# Editing a helical minibinder against a mycobacterial TetR-type protein

The starting design is a 63-residue minibinder that lays two helices across its target, an HTH TetR-type domain-containing protein from Mycobacteriaceae. All structures and outcomes here are model predictions, untested by experiment.

Target: MAPKPKSTRLSVEDWLEVGYTVLAEEGVRALKVERLCQQAGVTRGSFYWHFEDIDNYRAALVESWNKFLERDRQALSELDSLPPRQRLSAMMGTLVSPQYWMLERAMREWARLDPVAAENIRAADRHLLRTVTKAYRDYGFSPEDAKLRAELTFAAGIGLLHLTGSAEQAQSLAQRERFLDLMLTEAGVASDH

Starting binder: MPDDDDDDDDDDEDDREELLSRLAAIAKKVEPFYSSFGHNSFLARYFLNNFLNILFQLAIAAA

Backbone model:
């Protein structure tokens, strides 16, 4: 029988999980020792057992988030085995997922204040942009047209983080497919899709 | 039947079946990428669930 007393003292990993929950629900401005302890149901002493101060904790969150971004890039690279249209649909879906959207928005807000977070997101965005560009090229667009379409696709996805709420994500599948039809029309001028 | 359109129907079903099979293989291959961060990690499950939902949406679009 697992002892419940371990749950009274959180591990470093437990504290990071608390932080991501607060980030997703309330944003980066809520990352304060007192709020974190309230969320976790423990004392400030428990926090300082693991972290020197709030800046030390925030740095750990940013570092852990970057490790997940790296794994997410590995997972996204497995989509290369799909036909180009399906790759594009999947990559666009990444930016509008309700669960991913709330944490992604919080991390992009944090990146405005933290140079390390900013560089991590910039690197992830560059990789995604290259991947989307490749999908448009594989579909049949020239390098120049594929780059433009990928940039517009990415910009639209970022814009939707600010325009849509979580409840609206269920409706975006049909709109994603219509948007993708628009983005693919010129390559298929003489084709049947 | 107006003519022999059976090949077209079979080709569409084969393409759909191959896509669904590929999606299942991708899902199986991706899960270990996230499990390396611990089995109970909220963030690992957050990313994995998001990725699987994307694959599910592709499967729905293929249907």
């Amino acid at each position: 029988m697992a002892p419940k007393p371990k749950s009274t003292r959180l591990s470093v990993e437990d504290w990071l999980e608390v932080g991501y929950t607060v980030l997703a629900e309330e944003g980066v401005r809520a990352l304060k020792v007192e709020r974190l302890c309230q969320q976790a149901g423990v004392t400030r002493g428990s926090f300082y057992w693991h972290f020197e101060d709030i800046d030390n904790y925030r740095a750990a969150l940013v570092e852990s988030w970057n490790k997940f971004l790296e794994r997410d890039r590995q997972a996204l690279s497995e989509l290369d085995s799909l036909p180009p249209r399906q790759r594009l649909s999947a990559m666009m879906g990444t930016l509008v997922s309700p669960q991913y959207w709330m944490l992604e928005r919080a991390m992009r807000e944090w990146a405005r204040l933290d140079p390390v977070a900013a560089e991590n997101i910039r690197a992830a965005d560059r990789h995604l942009l290259r991947t989307v560009t490749k999908a448009y090229r594989d579909y049949g667009f020239s390098p120049e047209d594929a780059k433009l379409r990928a940039e517009l696709t990415f910009a639209a996805g970022i814009g939707l983080l600010h325009l849509t709420g979580s409840a609206e994500q269920a409706q975006s599948l049909a709109q994603r497919e219509r948007f993708l039809d628009l983005m693919l029309t010129e390559a298929g001028v003489a084709s049947d899709h | 039947m107006p003519d022999d359109d059976d090949d077209d129907d079979d080709d569409d079903e084969d393409d759909r079946e191959e896509l669904l099979s590929r999606l299942a293989a991708i899902a199986k291959k991706v899960e270990p990428f996230y499990s390396s961060f611990g089995h109970n990690s909220f963030l690992a499950r957050y990313f994995l669930n998001n990725f699987l939902n994307i694959l599910f949406q592709l499967a729905i679009a293929a249907a």

The binder's first helix runs along the target from Gln86 to Lys67. Its Lys29 forms a salt bridge with target Glu78, and its Tyr34 hydrogen-bonds to target Asp72. On the second helix, binder Leu43 and Phe47 sit against the target's aromatic Trp65 and Phe68, while binder Phe51 and Ile54 cover a largely nonpolar stretch further along.

Every edit is to the binder. Each design is built on and compared with the working design, meaning the best so far.

## Leu43Glu, Phe47Leu and Leu55Asp

With Leu43Glu, Phe47Leu and Leu55Asp, the predicted complex seems far more loosely bound. Leu43 and Phe47 originally share the target's aromatic patch, while Leu55 only grazes target Leu79. The variant has no reliable placement, so its contacts are unknown. Putting acids beside nonpolar surface while removing a ring plausibly costs packing.

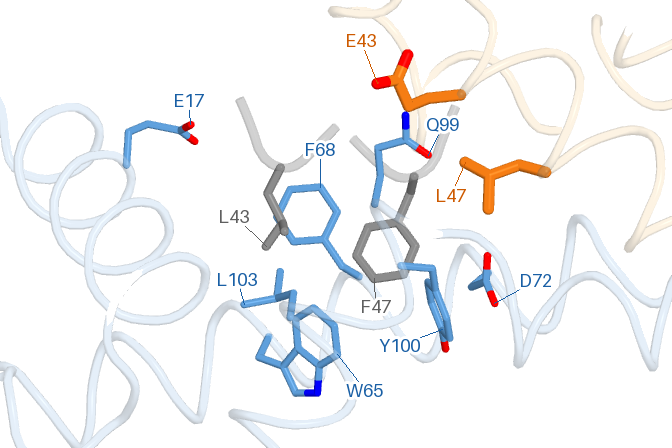
Phe47Leu and Leu43Glu are overlaid on the earlier pose near target Trp65, Phe68 and Tyr100, with old side chains gray, new ones orange and target residues blue. Each close-up shows one of several predicted models, with close polar atoms joined by dashes; only those that persist from model to model count as bonds in the text.

## Tyr34Ser and Leu55Val

Here's what Tyr34Ser and Leu55Val do: they lower predicted affinity. Tyr34 hydrogen-bonds to target Asp72 and rests against Ala75. Serine keeps a hydroxyl but is probably too short to fill that space. This is inference, since the docking is uncertain and Leu55 changes too.

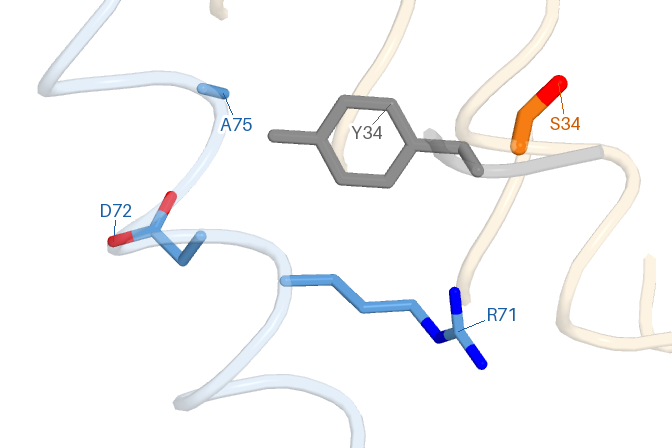
Tyr34Ser is shown with target Arg71, Asp72 and Ala75.

## Leu43Pro and Leu58Phe

Following Leu43Pro and Leu58Phe, predicted binding is reduced. Leu43 nestles among target Tyr20, Trp65 and Phe68, and Leu58 meets target Gln86. No clear binding mode emerges. Proline has less reach than leucine and lacks a backbone NH, though the larger side chain at 58 could also contribute.

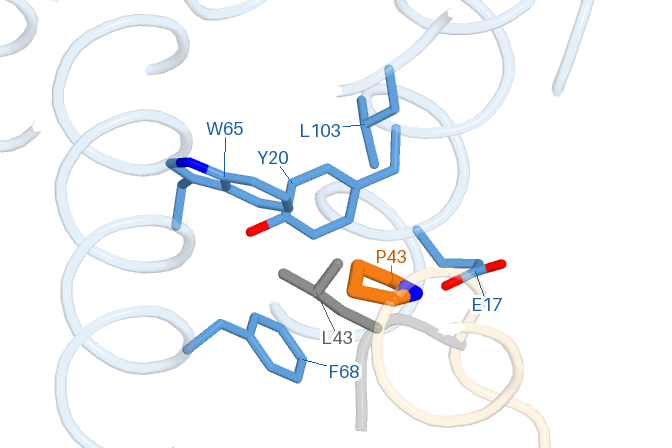
Leu43Pro is shown with target Tyr20, Trp65 and Phe68.

## Lys29Glu and Leu43Tyr

In the Lys29Glu, Leu43Tyr variant, the binder's modelled hold is much weaker. Glutamate at 29 would face target Glu78 with a like charge in place of a salt bridge, and tyrosine may crowd the aromatic patch. Without a trustworthy pose, both explanations stay tentative.

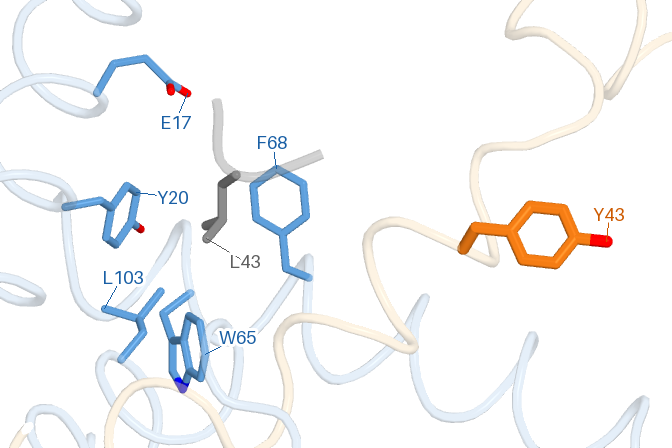
Leu43Tyr is overlaid on the earlier pose beside target Tyr20, Trp65 and Phe68.

## Leu23Ala and Lys29Ala

Leu23Ala and Lys29Ala render the binder less sticky in the prediction. Alanine would give up much of Leu23's contact with target Leu82, along with Lys29's pairing with target Glu78. The resulting arrangement is unresolved, but the first helix has probably lost some grip.

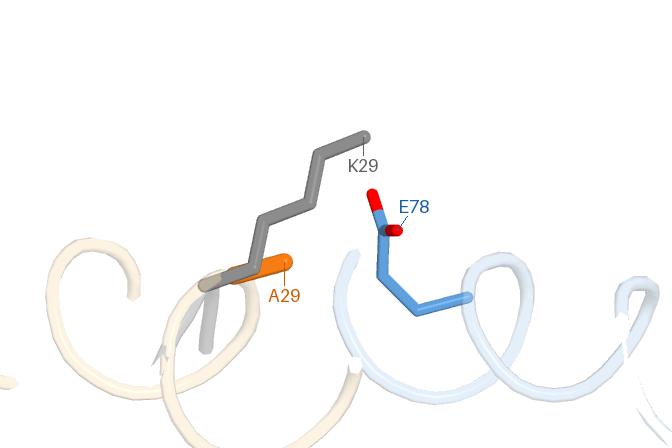
Lys29Ala is shown with target Glu78.

## Arg22Tyr, Ile26His and Leu43Ile

The predicted outcome of Arg22Tyr, Ile26His and Leu43Ile is a loss of engagement. Arg22 lies against target Ser81 and Leu82, and Ile26 against Glu78, Leu79 and Leu82. Polar histidine may suit those leucines poorly, and isoleucine changes the shape at 43. No dependable pose is available to check either idea.

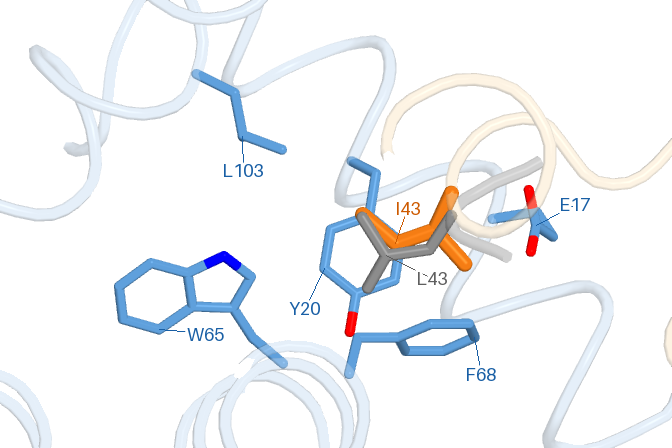
Leu43Ile is shown with target Tyr20, Trp65 and Phe68.

## Leu43Val and Phe51Tyr

With Leu43Val and Phe51Tyr, the modelled complex seems about as tightly bound. Val43 keeps target Tyr20 and Phe68, trades Trp65 for Leu103, and makes a backbone hydrogen bond to Glu17. Tyr51 covers target Ala75, Leu76 and Leu79 just as phenylalanine does. These modest changes appear to balance out, and the starting sequence remains the working design.

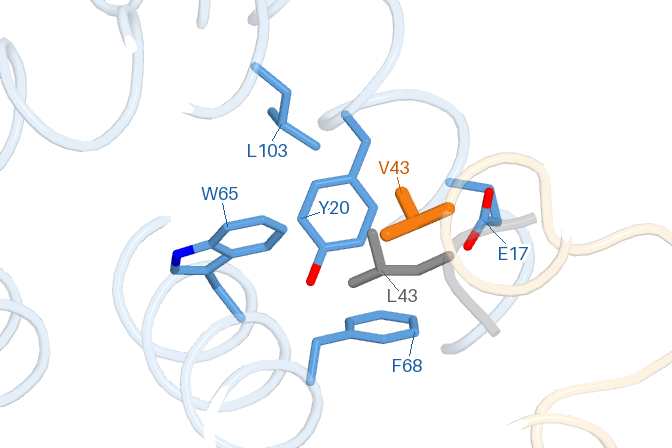
Leu43Val is shown with target Glu17, Tyr20, Trp65, Phe68 and Leu103.

## Tyr34Asn, Phe47Asn and Ile60Met

Here's what Tyr34Asn, Phe47Asn and Ile60Met do: they sharply lower predicted affinity. Both rings flank target Asp72, and Phe47 also meets Trp65, Phe68 and Tyr100, whereas Ile60 has no consistent partner. The variant cannot be placed with confidence, but two short amides likely leave the middle of the interface underfilled.

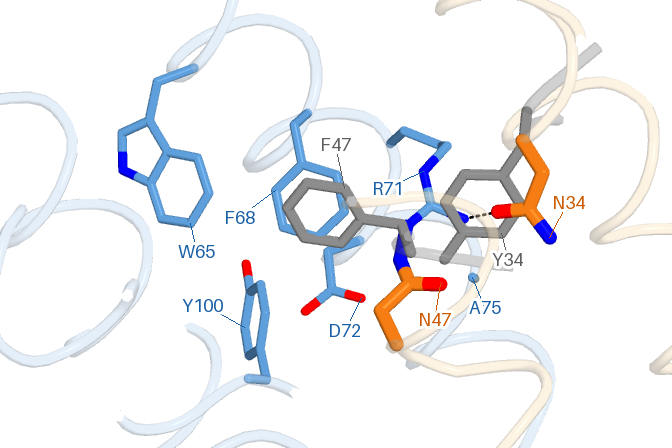
Phe47Asn and Tyr34Asn are shown with target Trp65, Phe68, Asp72 and Tyr100.

## Val30Tyr

Following Val30Tyr alone, predicted binding is reduced. Val30 fits against target Ala75 and Glu78, where the two helices come close. A tyrosine ring is probably too bulky here, although no well-defined pose confirms a clash.

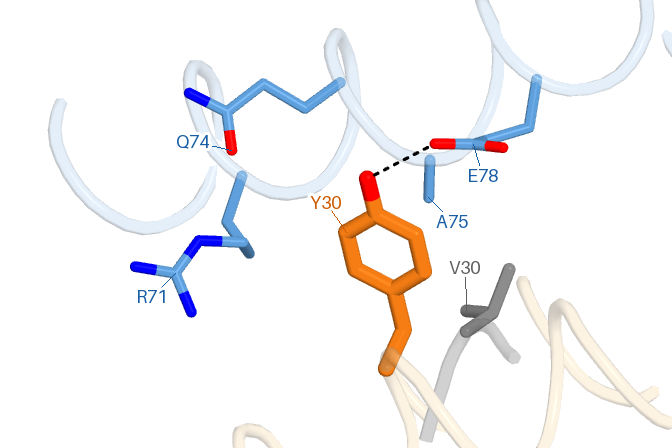
Val30Tyr is shown with target Gln74, Ala75 and Glu78.

## Leu43Ile, Phe51Ala and Ile54His

In the Leu43Ile, Phe51Ala, Ile54His variant, the computed hold is far weaker. Alanine would remove Phe51's cover over target Ala75, Leu76 and Leu79. Histidine brings a polar ring to where Ile54 meets target Ala90, Gly93 and Thr94. The docking is unreliable, and the loss cannot be assigned to one edit.

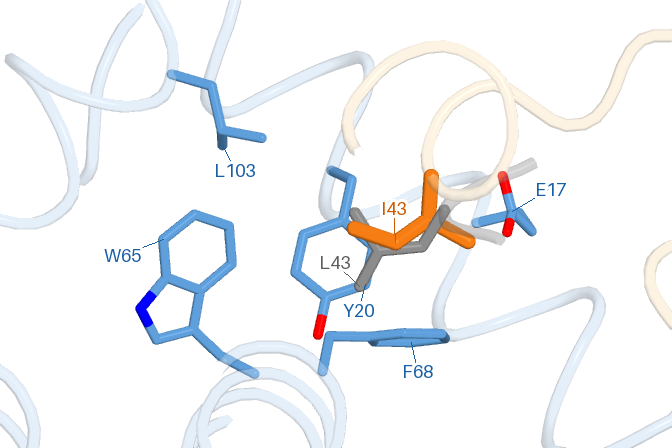
Leu43Ile is shown with target Tyr20, Trp65, Phe68 and Leu103.

## Phe42Arg, Leu43Val and Ile54Val

Phe42Arg, Leu43Val and Ile54Val render the binder much less sticky in the prediction. Phe42 originally leans on target Glu17 and Tyr20, and both valines shorten nonpolar contacts. Leu43Val is tolerated alongside Phe51Tyr, so the other edits or the combination may be responsible. With no settled pose, the contacts cannot tell us.

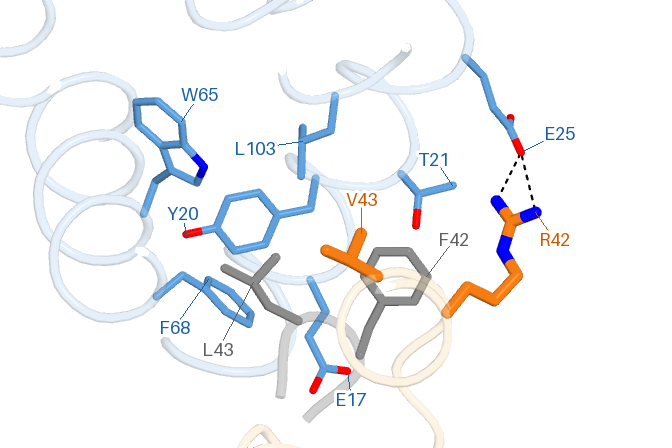
Leu43Val and Phe42Arg are shown with target Glu17, Tyr20, Trp65 and Phe68.

## Ile54Val and Gln57Glu

The predicted outcome of Ile54Val and Gln57Glu is improved engagement. Val54 keeps target Ala90 and Gly93 but lets go of Thr94, whose backbone now hydrogen-bonds to binder Asn50. Where Gln57 rests on target Leu173, Glu57 forms a salt bridge with Arg176. That charge pair is a plausible source of the gain, though it is not tested alone. This becomes the working design.

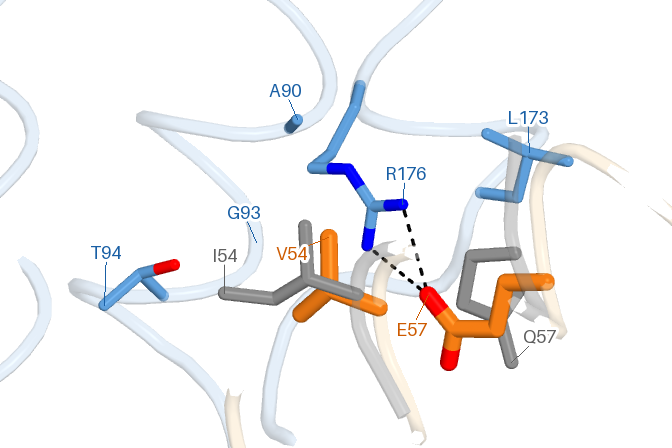
Ile54Val and Gln57Glu are shown with target Ala90, Gly93, Thr94, Leu173 and Arg176.

## Phe47Arg

With Phe47Arg, the predicted complex seems far more tightly bound. In the working design, Phe47 contacts target Trp65, Phe68 and Tyr100. Arginine gives up Trp65, keeps the other two and adds a salt bridge with target Asp72.

Its long stem can apparently lie against the rings while its positive tip reaches the acid. Leucine and asparagine, tried earlier alongside other edits, offer neither that reach nor that charge. The gain belongs to this single edit, which joins the working design.

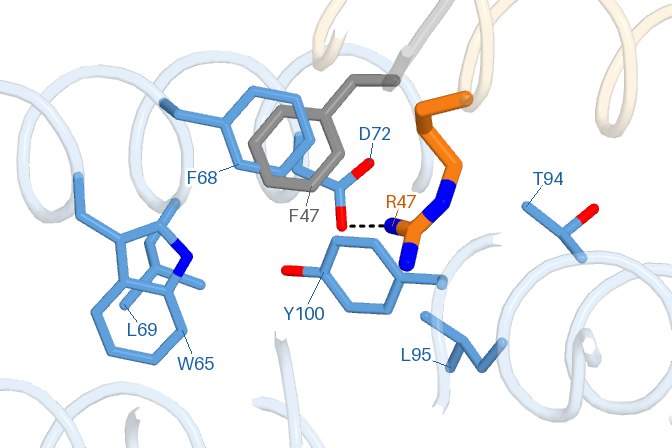
Phe47Arg is shown with target Trp65, Phe68, Asp72 and Tyr100.

## Leu55Phe and Leu58Phe

Here's what Leu55Phe and Leu58Phe do: they lower predicted affinity. Phe55 makes fuller contact with target Leu79, and position 58 spreads from target Ala90 to Gln86, Ser89 and Leu173 as well. Meanwhile, binder Ile26 loses Leu79, and binder Asn50 loses a hydrogen bond to the target's Gly93 backbone. The rings may disturb their neighbours, but the contacts do not clearly explain the decline. Both edits are dropped.

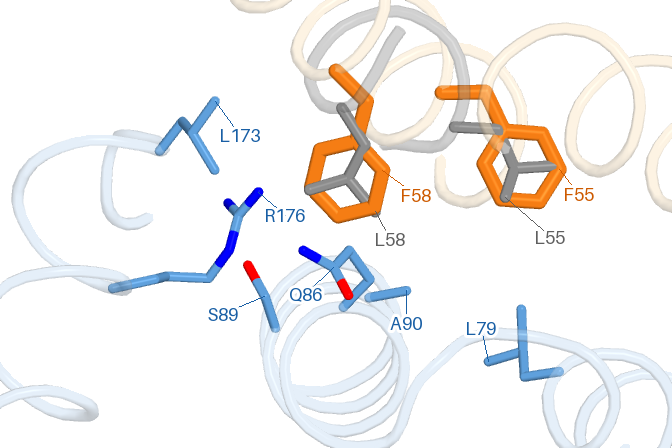
Leu58Phe and Leu55Phe are shown with target Leu79, Gln86, Ser89, Ala90 and Leu173.

## Phe33Ile, Tyr34Phe and Phe42Pro

Following Phe33Ile, Tyr34Phe and Phe42Pro, predicted binding is enhanced. Ile33 keeps target Gln74 and trades Ala75 for Arg71, adding a backbone hydrogen bond there. Phe34 loses the hydrogen bond to target Asp72 but keeps its packing and adds Arg71. Pro42 rests on target Glu17 in place of a backbone hydrogen bond.

With binder Arg47 pairing with Asp72, the tyrosine hydroxyl may be dispensable, and proline often suits the start of a helix. The edits share the credit, and all are carried forward.

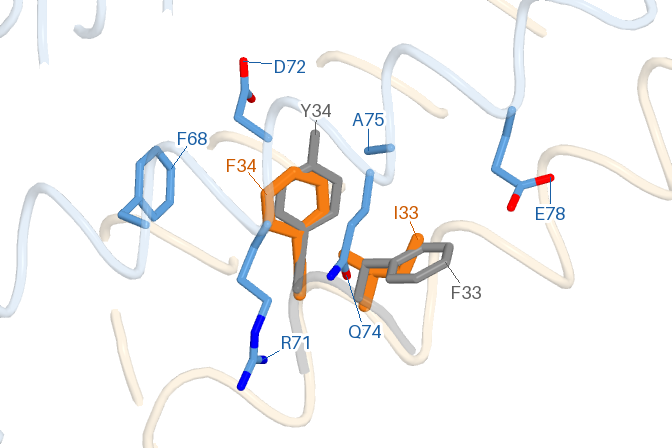
Tyr34Phe and Phe33Ile are shown with target Phe68, Arg71, Asp72, Gln74 and Ala75.

## What this target wants from a binder

The best design overall carries Phe33Ile, Tyr34Phe, Phe42Pro, Phe47Arg, Ile54Val and Gln57Glu. It is predicted to bind far better than the start, with a confidently modelled interface.

Final binder: MPDDDDDDDDDDEDDREELLSRLAAIAKKVEPIFSSFGHNSPLARYRLNNFLNVLFELAIAAA

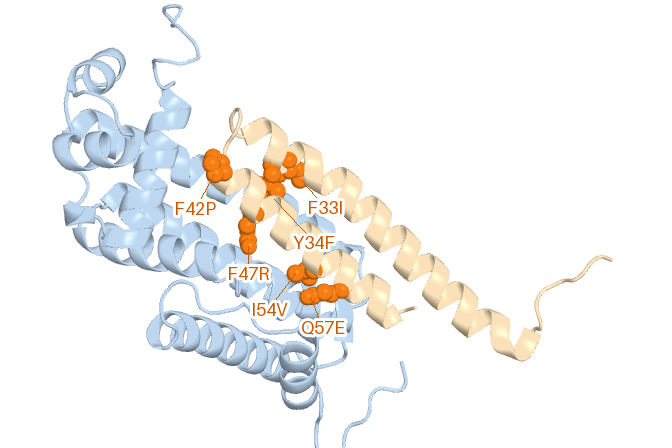
The whole final complex is shown with the target pale blue, the binder pale orange and side chains that differ from the start as orange spheres.

The predictions favor close nonpolar packing combined with well-placed charges. The clearest preference is arginine at binder position 47, spanning the target's aromatic patch and Asp72. Glutamate at 57, facing target Arg176, also appears favorable.

Around these, the predictions favor aromatic rings at binder positions 34 and 51, leucine or valine at 43, and compact nonpolar side chains at 30 and 54. Isoleucine at 33 and proline at 42 fit well together with Phe34. Binder Leu23, Ile26 and Lys29 seem worth keeping along the target's Glu78 to Leu82 stretch.

They disfavor a bulky ring at 30, paired phenylalanines at 55 and 58, small replacements for the rings at 34, 47 and 51, and acids at 29 or 43. Apart from Val30Tyr, these warnings come from combined edits, so they are less certain for any single position.